Scientist: The target is the RNA polymerase sigma factor SigV from Clostridia.

Target sequence: MDTIIKAKKGNKKAIKQIVKENIIQVYRLIFLHTKYEEDAKNILRDTIDFIYENFSKVDNEKIILWMYKIAIINTNNFLKCNGMVEKNNSLNNYYYNNKIKMYESIDLLDLKYRNVVILKCYFDLSYDEIGYILDLNSDTVKIYFRQSLKNLKVNVGEGL

Starting minibinder sequence: SDDDEEKDEKIGLKYAKAVSKKILKVLNKLIKKVDKDPDFDDGKDPELKKLVKKLIGLLKALPYITLKNRDKKPVDAERVEGLENGDVDQ

Computed backbone of the complex, before any changes:
């Protein structure tokens, strides 16, 4: 019996197998937003718990994208609740003093553009796949990607 | 020693500046292409796909340099060990 079929029937060993195969990339997606391991681990724990609780509800063809969607929702909620630009004051001081702006430039993007840049550039997803994750049609994802390139150019140029 | 650390930081900053200049060059080319074609698709346009891949590589190179003052270890199985189990007794 296919591991996905067993997992959708609630077989926790099968769910664990699928989670284990993807957990590094799910964590990486979270960490690229938070930049701090403790925050990323806490969000990952919540994400994994949700995946176990709700695995039966996902389309078989969308399981990996669905995991990324849950990770993005939980990460975005964390960032919004914590006002995240100012939470990293020591990181901002370091980059300013060292004039290394590119790492900080992604963090300075509005969250909707930051999500698209990370998913497109770090995960090489199609615009349709990103649209599924972010609940956007692919044309809106393209508009956000285009604007994010322009915003990133400004941020990188100001760091020079 | 402290001298070795200062020298490494100066080299790292010089490298980050060079990578940032390359990023700007790639961004200029990308923006020009996506502005000309609102229906752009890197899945259908090999030149656009090459530029996106180049941007990806350059962005990844930049975080590596800044990791000297942060966790240098890449994300791996050790960092997430045990979390694949879900609910755990606390």

Colleague: All structures and binding outcomes here are computed predictions, not measurements.

Scientist: The first variant changes binder Val34 to Phe in helix 1, with Ile56 to Arg and Asn69 to Val in helix 2. Val34 touches target Arg146, Ile56 touches target Cys121, and Asn69 has no steady partner. Is it a predicted upgrade or downgrade?

Colleague: Neither; a sideways move. Phe34 adds target Phe145 and Leu149, Arg56 pairs with target Asp124, and Val69 reaches target Ile100. But the pose shifts and binder Phe40 leaves target Lys142 and Phe145, perhaps cancelling those gains. The starting design remains the incumbent.

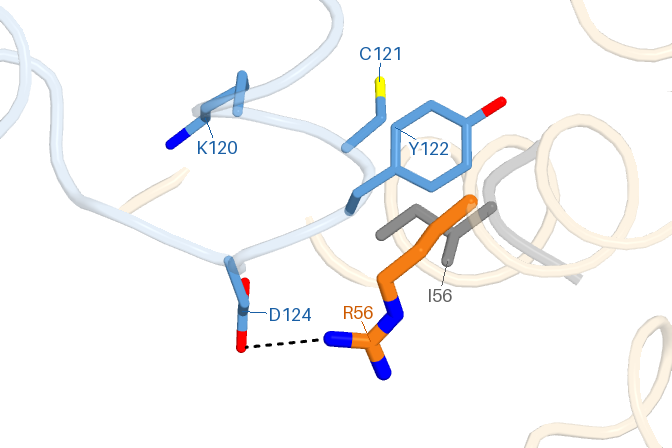
Ile56 to Arg, with the old side chain gray, the new one orange, and target residues including Cys121 and Asp124 blue. Throughout, dashed lines are the polar contacts of just the one model drawn; the discussion ignores those that don't recur across predictions.

Scientist: Next come Leu27 to Met and Asp35 to Glu in helix 1, and Arg79 to Lys in helix 3. On the target, Leu27 touches Leu149, Leu152 and Lys153, Asp35 pairs with Arg146 and Lys150, and Arg79 meets Tyr27 and Lys41. Does the variant gain or lose predicted affinity?

Colleague: It loses a great deal. Met27 keeps its partners, but Glu35 holds only target Lys150 and Lys79 disengages. The binder's loop at Phe40 and Asp42 also loses hydrogen bonds, so the damage may be spread out.

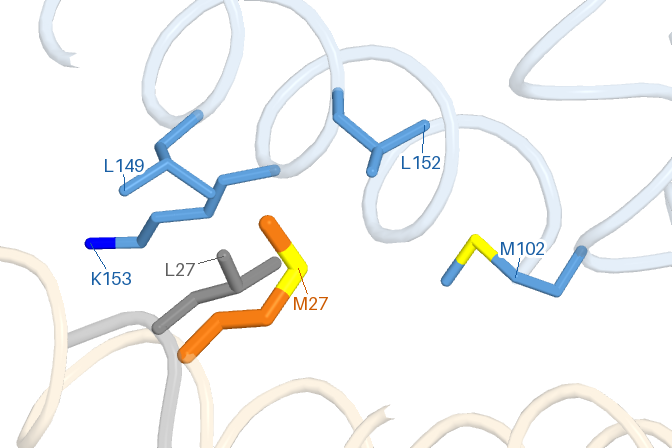
Leu27 to Met beside target Leu149, Leu152 and Lys153.

Scientist: In helix 1, Leu13 has no steady partner, while Arg70 in helix 2 hydrogen-bonds to target Tyr103. Does Leu13 to Ser with Arg70 to Asp do anything to binding?

Colleague: Not really, it's predicted to be neutral. Neither new residue holds the target, which suggests that hydrogen bond is dispensable.

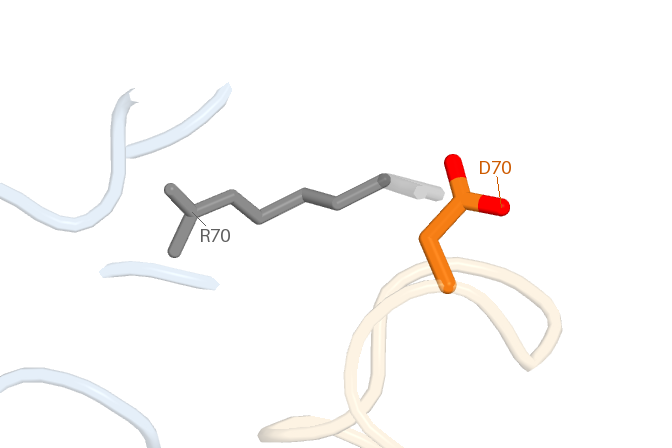
Arg70 to Asp, with the old binder overlaid on the new pose and no target residue near enough to draw.

Scientist: Ile23 grazes target Val156, Leu55 grazes target Cys121 and Leu149, and Val80 in helix 3 rests on target Tyr27. What is the net effect of Ile23 to Met, Leu55 to Ala and Val80 to Arg?

Colleague: No net effect is predicted. Met23 still grazes the same valine, while Ala55 and Arg80 have no lasting contact. The lost contacts apparently contribute little.

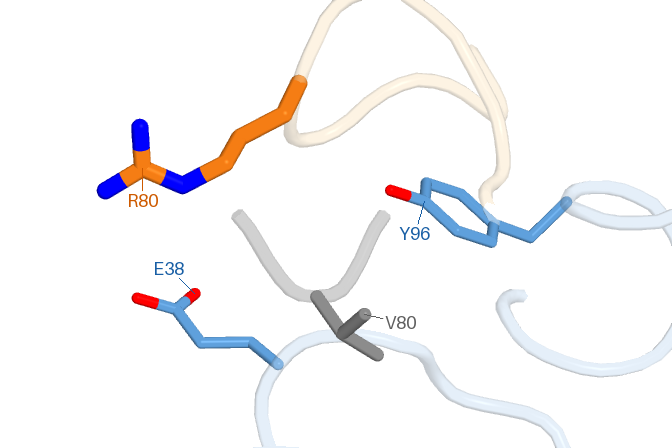
Val80 to Arg with target Glu38 and Tyr96, the old binder overlaid on the new pose.

Scientist: Asn28 hydrogen-bonds to target Lys153, Pro63 in helix 2 touches target Tyr103, and the terminal Gln90 has no steady partner. What would you anticipate from Asn28 to Asp, Pro63 to Thr and Gln90 to Leu?

Colleague: A predicted improvement, making this the incumbent. Asp28 forms a salt bridge with target Lys153, Thr63 hydrogen-bonds to target Tyr122, and Leu90 brushes target Ile48 and Tyr52. In the shifted pose, binder Leu67 meets target Phe31 and Lys35. Charge pairing and removing a helical proline could both help, though neither is isolated.

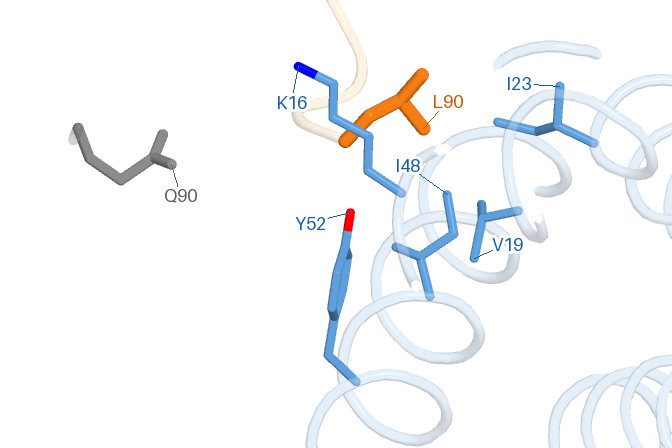
Gln90 to Leu near target Ile48 and Tyr52, the old binder overlaid on the new pose.

Scientist: Now Leu13 touches target Met102 and Tyr103, Leu67 has those new partners, and Arg70 meets target Lys35, Tyr36 and Tyr95. Is Leu13 to Ile, Leu67 to Glu and Arg70 to Leu an upgrade or a downgrade?

Colleague: Neither, by prediction. All three positions let go, but binder Asp35 regains its salt bridge to target Arg146, which may compensate.

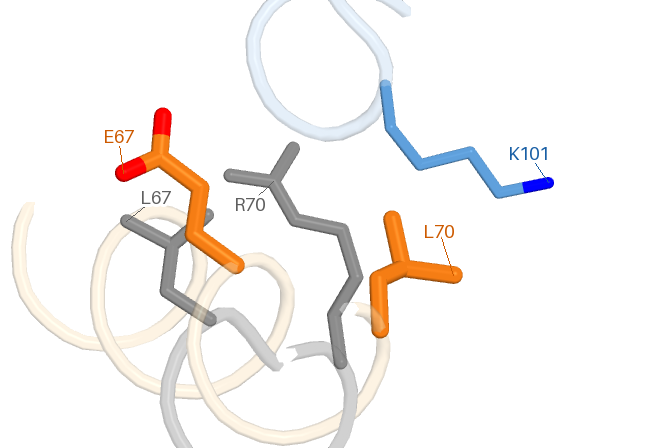
Arg70 to Leu and Leu67 to Glu with target Lys101, the old binder overlaid on the new pose.

Scientist: In helix 2, Ile56 lies against target Cys121, and Asn69 only skims target Tyr95 and Tyr103. Does Ile56 to Ser with Asn69 to Leu gain or lose affinity?

Colleague: It gains a great deal of predicted affinity and becomes the incumbent. Ser56 keeps the contact and adds a hydrogen bond to the backbone of target Cys121, while Leu69 settles on target Ile100. The binder's tail, Asp89 and Leu90, now engages target Arg28. A small hydroxyl plausibly suits the accessible backbone, and leucine the nonpolar patch, but their contributions can't be separated.

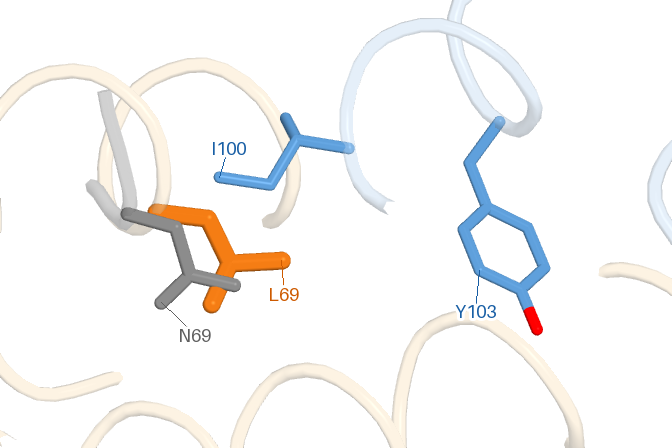
Asn69 to Leu beside target Ile100 and Tyr103.

Scientist: The binder's loop residue Phe40 sits among target Tyr127, Lys142, Phe145 and Arg146. Ser56 has its new bond, and Arg70 meets target Lys35 and Tyr36. What is the net effect of Phe40 to Trp, Ser56 to Val and Arg70 to Tyr?

Colleague: A net loss in predicted binding. Trp40 keeps only the aromatic partners, Val56 touches target Cys121 and Tyr122 without the hydrogen bond, and Tyr70 moves to target Tyr95 and Tyr96. Each position gives up a hydrogen bond, a likely cost.

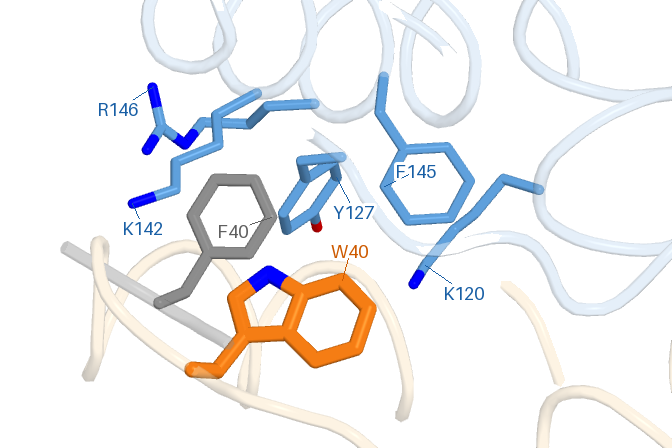
Phe40 to Trp among target Tyr127, Lys142, Phe145 and Arg146.

Scientist: Asp35 pairs with target Lys150, Val52 skims target Lys120 and Phe145, and Leu67 touches target Phe31 and Lys35. What would you expect from Asp35 to Glu, Val52 to Leu and Leu67 to Lys?

Colleague: Essentially no change in predicted binding. Glu35 keeps the salt bridge, Leu52 rests on target Phe145, and Lys67 pairs with target Glu37. Binder Leu30 and Val34 leave target Leu149, possibly offsetting the additions.

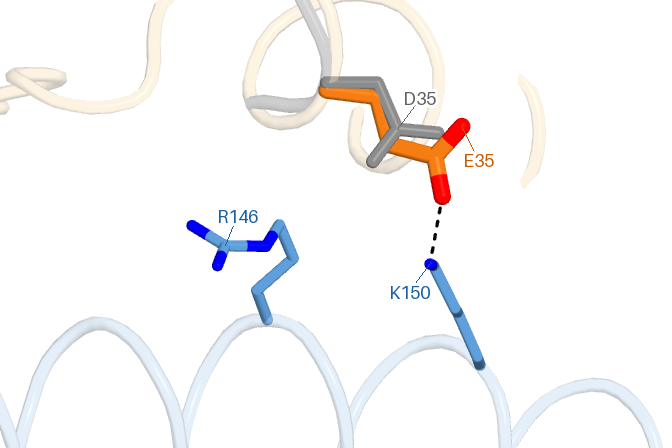
Asp35 to Glu beside target Arg146 and Lys150.

Scientist: Leu27 lies against target Leu149, Leu152 and Lys153, and Arg70 against target Lys35 and Tyr36. What does Leu27 to Asp with Arg70 to Asp do to affinity?

Colleague: Nothing meaningful; predicted affinity holds steady. Asp27 keeps target Leu149 and hydrogen-bonds to the backbone of target Lys153, while Asp70 hardly makes contact. A charge among leucines is usually costly, and the contacts don't fully explain this tolerance.

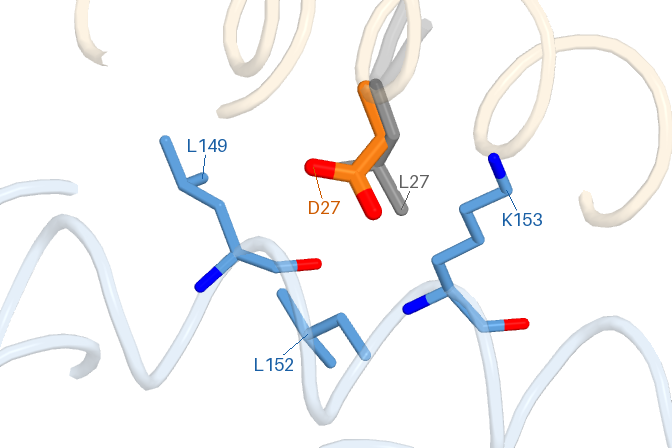
Leu27 to Asp beside target Leu149, Leu152 and Lys153.

Scientist: Gly57 in helix 2 has no steady partner, while Leu90 touches target Tyr122 and bonds through its backbone to target Arg28. Is Gly57 to Arg with Leu90 to Val an upgrade or a downgrade?

Colleague: A sideways move in the predictions. Arg57 finds no partner and Val90 keeps both, so a smaller nonpolar residue seems sufficient there.

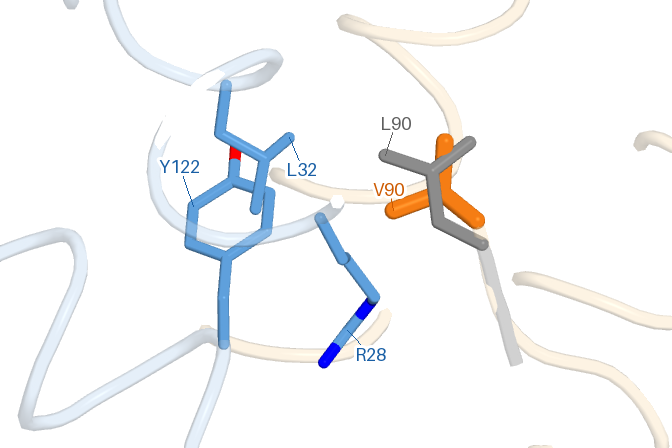
Leu90 to Val near target Arg28, Leu32 and Tyr122.

Scientist: Take Ser20 to Gln, Arg70 to Thr and Leu90 to Ser. On the target, Ser20 of helix 1 touches Tyr103 and Leu160, Arg70 meets Lys35 and Tyr36, and Leu90 holds Arg28 and Tyr122. Is affinity gained or lost?

Colleague: Predicted affinity is lost. Gln20 adds a hydrogen bond to the backbone of target Met102, and Thr70 moves to target Tyr96 and Ile100. Ser90 disengages, and binder Asp89 loses its salt bridge. Releasing the tail may outweigh the gains.

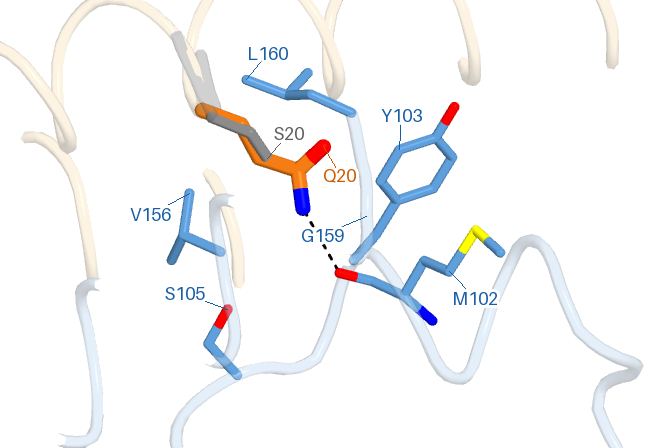
Ser20 to Gln near target Met102, Tyr103, Val156 and Leu160.

Scientist: Lys60 touches target Tyr122 but sits near the like charge of target Arg28, which pairs with binder Asp89. Leu62 skims target Tyr103 and Ser105. Do Lys60 to Met, Leu62 to Pro and Asp89 to Leu affect binding at all?

Colleague: Yes, they're predicted to weaken it greatly. Met60 removes the repulsion and adds target Leu32, and Pro62 touches target Met102. However, Leu89 cannot form the salt bridge, and proline may distort helix 2 because it lacks a backbone amide hydrogen.

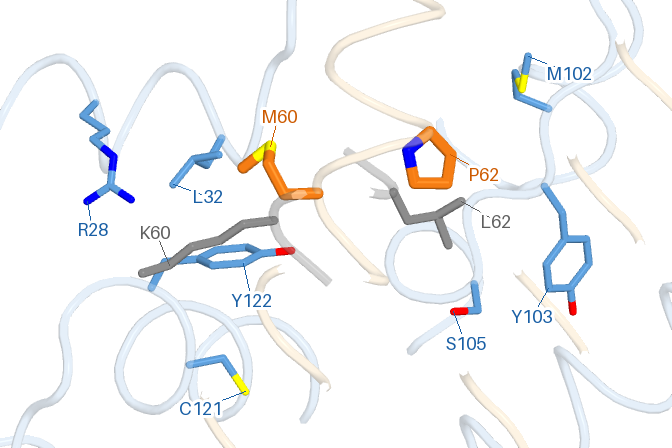
Lys60 to Met and Leu62 to Pro with target Arg28, Leu32, Met102 and Tyr122.

Scientist: Along helix 1, Asp28 pairs with target Lys153, Ile31 touches target Leu149, Lys150 and Lys153, and Val34 touches target Arg146 and Leu149. What is the net effect of Asp28 to Pro, Ile31 to Arg and Val34 to Arg?

Colleague: A large net loss in predicted binding. Pro28 loses the salt bridge, Arg31 trades its packing for a hydrogen bond to the backbone of target Leu149, and Arg34 keeps only target Arg146. Arginines probably suit this positively charged surface poorly, and proline may strain the helix.

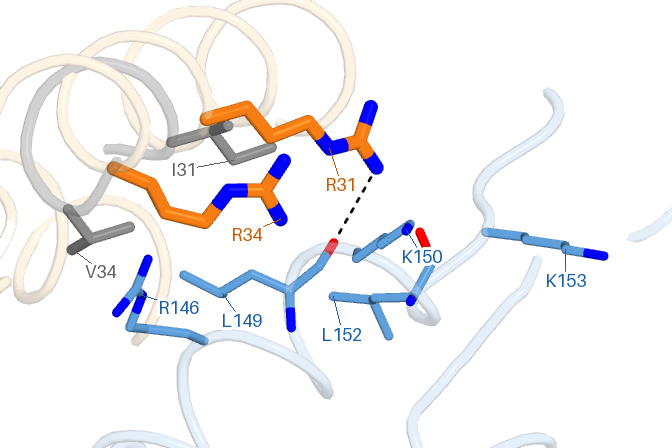
Ile31 to Arg and Val34 to Arg near target Arg146, Leu149, Lys150 and Lys153.

Scientist: In helix 2, Thr66 touches target Tyr103 and Glu104, and Arg70 meets target Lys35 and Tyr36. What would you anticipate from Thr66 to Lys with Arg70 to Asp?

Colleague: Essentially no predicted change. Lys66 forms a salt bridge with target Asp107, while Asp70 only brushes target Tyr103. The gain and loss may balance.

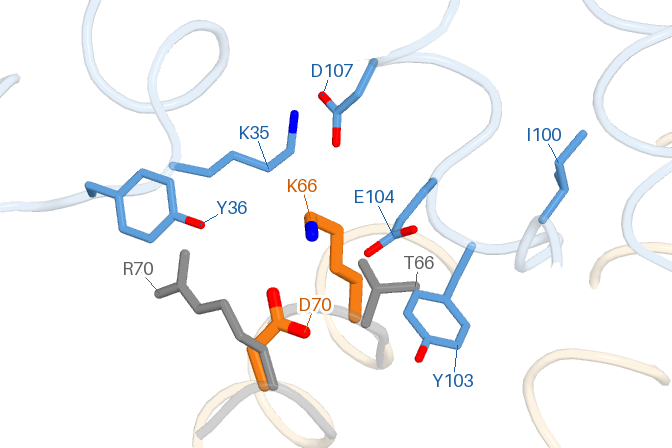
Thr66 to Lys and Arg70 to Asp with target Lys35, Tyr103, Glu104 and Asp107.

Scientist: Leu13 rests on target Lys99 and Tyr103, and Phe40 on target Tyr127, Lys142, Phe145 and Arg146. What does Leu13 to Phe with Phe40 to Asp do to affinity?

Colleague: It lowers predicted affinity. Phe13 adds target Ile100, but Asp40 merely grazes target Lys142, and binder Asp42 loses its hydrogen bond to target Tyr127. The loop probably needs the ring's packing more than another negative charge.

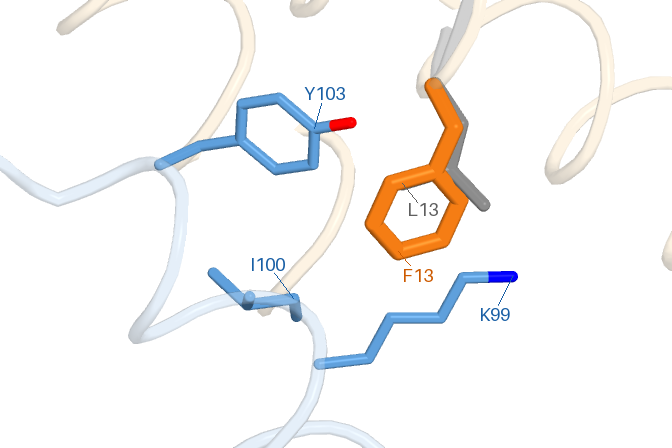
Leu13 to Phe beside target Lys99, Ile100 and Tyr103.

Scientist: Ala16, Ile23 and Leu69 touch target Tyr103, Val156 and Ile100, respectively. Is Ala16 to Phe, Ile23 to Trp and Leu69 to Trp an upgrade or a downgrade?

Colleague: A predicted downgrade. Trp23 adds target Leu152, but Phe16 and Trp69 leave their partners for target Met102. Binder Leu13, Leu24 and Val34 also lose contacts, suggesting that the bulky rings disturb the surrounding fit.

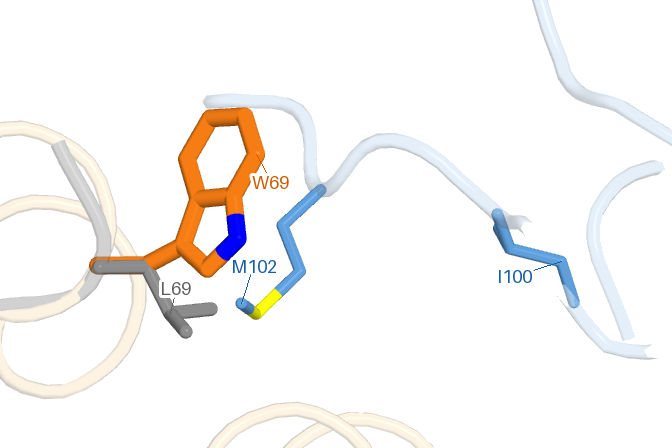
Leu69 to Trp near target Ile100 and Met102.

Scientist: Asp41 in the loop skims target Tyr127 and Lys142, Thr63 bonds to target Tyr122, and Leu69 touches target Ile100. What is the net effect of Asp41 to Trp, Thr63 to Asp and Leu69 to Val?

Colleague: A net loss is predicted. Asp63 keeps the bond and pairs with target Lys35, Val69 keeps its partner, and Trp41 reaches target Lys142, Phe145 and Leu149. Yet binder Phe40 loses target Tyr127 and its backbone bond to target Lys142, so the tryptophan may be displacing its neighbour.

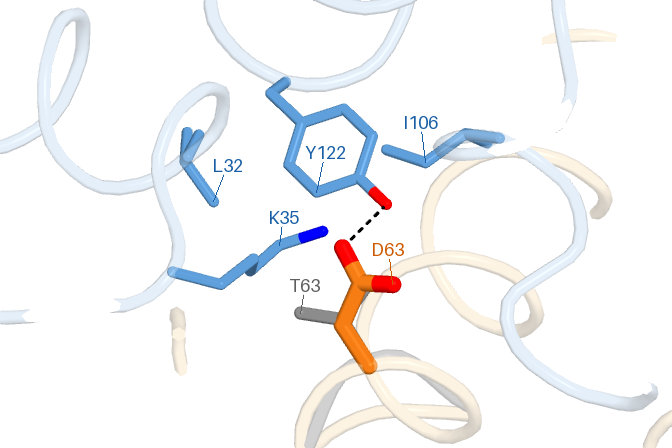
Thr63 to Asp near target Lys35 and Tyr122.

Scientist: Which design comes out best overall?

Colleague: The incumbent carrying Asn28 to Asp, Ile56 to Ser, Pro63 to Thr, Asn69 to Leu and Gln90 to Leu. It is predicted to bind far better than the start, with a confidently modelled interface.

Its sequence: SDDDEEKDEKIGLKYAKAVSKKILKVLDKLIKKVDKDPDFDDGKDPELKKLVKKLSGLLKALTYITLKLRDKKPVDAERVEGLENGDVDL

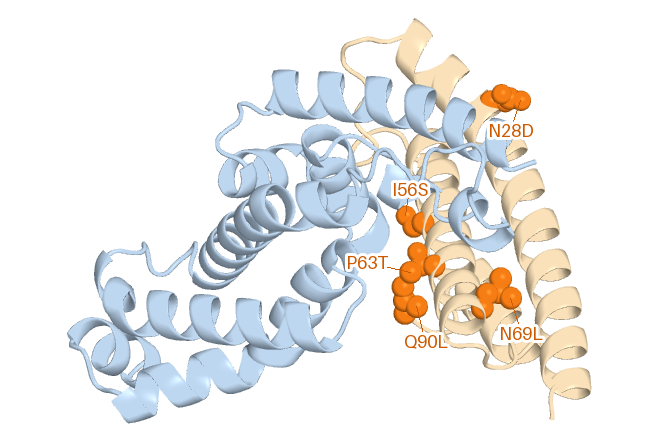
The whole final complex, with the target pale blue, the binder pale orange and side chains that differ from the start as orange spheres.

Scientist: What does this target want from a binder?

Colleague: The predictions favor a nonpolar face on helix 1, including Leu24, Leu30, Ile31 and Val34, along the target stretch from Arg146 to Leu160. Acidic residues at binder positions 28 and 35 complement target Lys153 and Lys150. In the binder's loop, they favor Phe40 against target Tyr127 and Phe145, with Asp42 pairing with target Lys120.

On helix 2, they favor small hydroxyl side chains at 56 and 63, for target Cys121 and Tyr122, and leucine at 69 for target Ile100. The tail does best with an acid at 89 for target Arg28 and a nonpolar residue at 90. Binder positions 27, 67 and 70 tolerate some very different side chains.

The changes come in groups, so individual blame is an inference. Still, the predictions argue against new helical prolines, arginines facing the target's basic helix, bulky rings crowding existing contacts, and changes that dislodge Phe40 or the tail.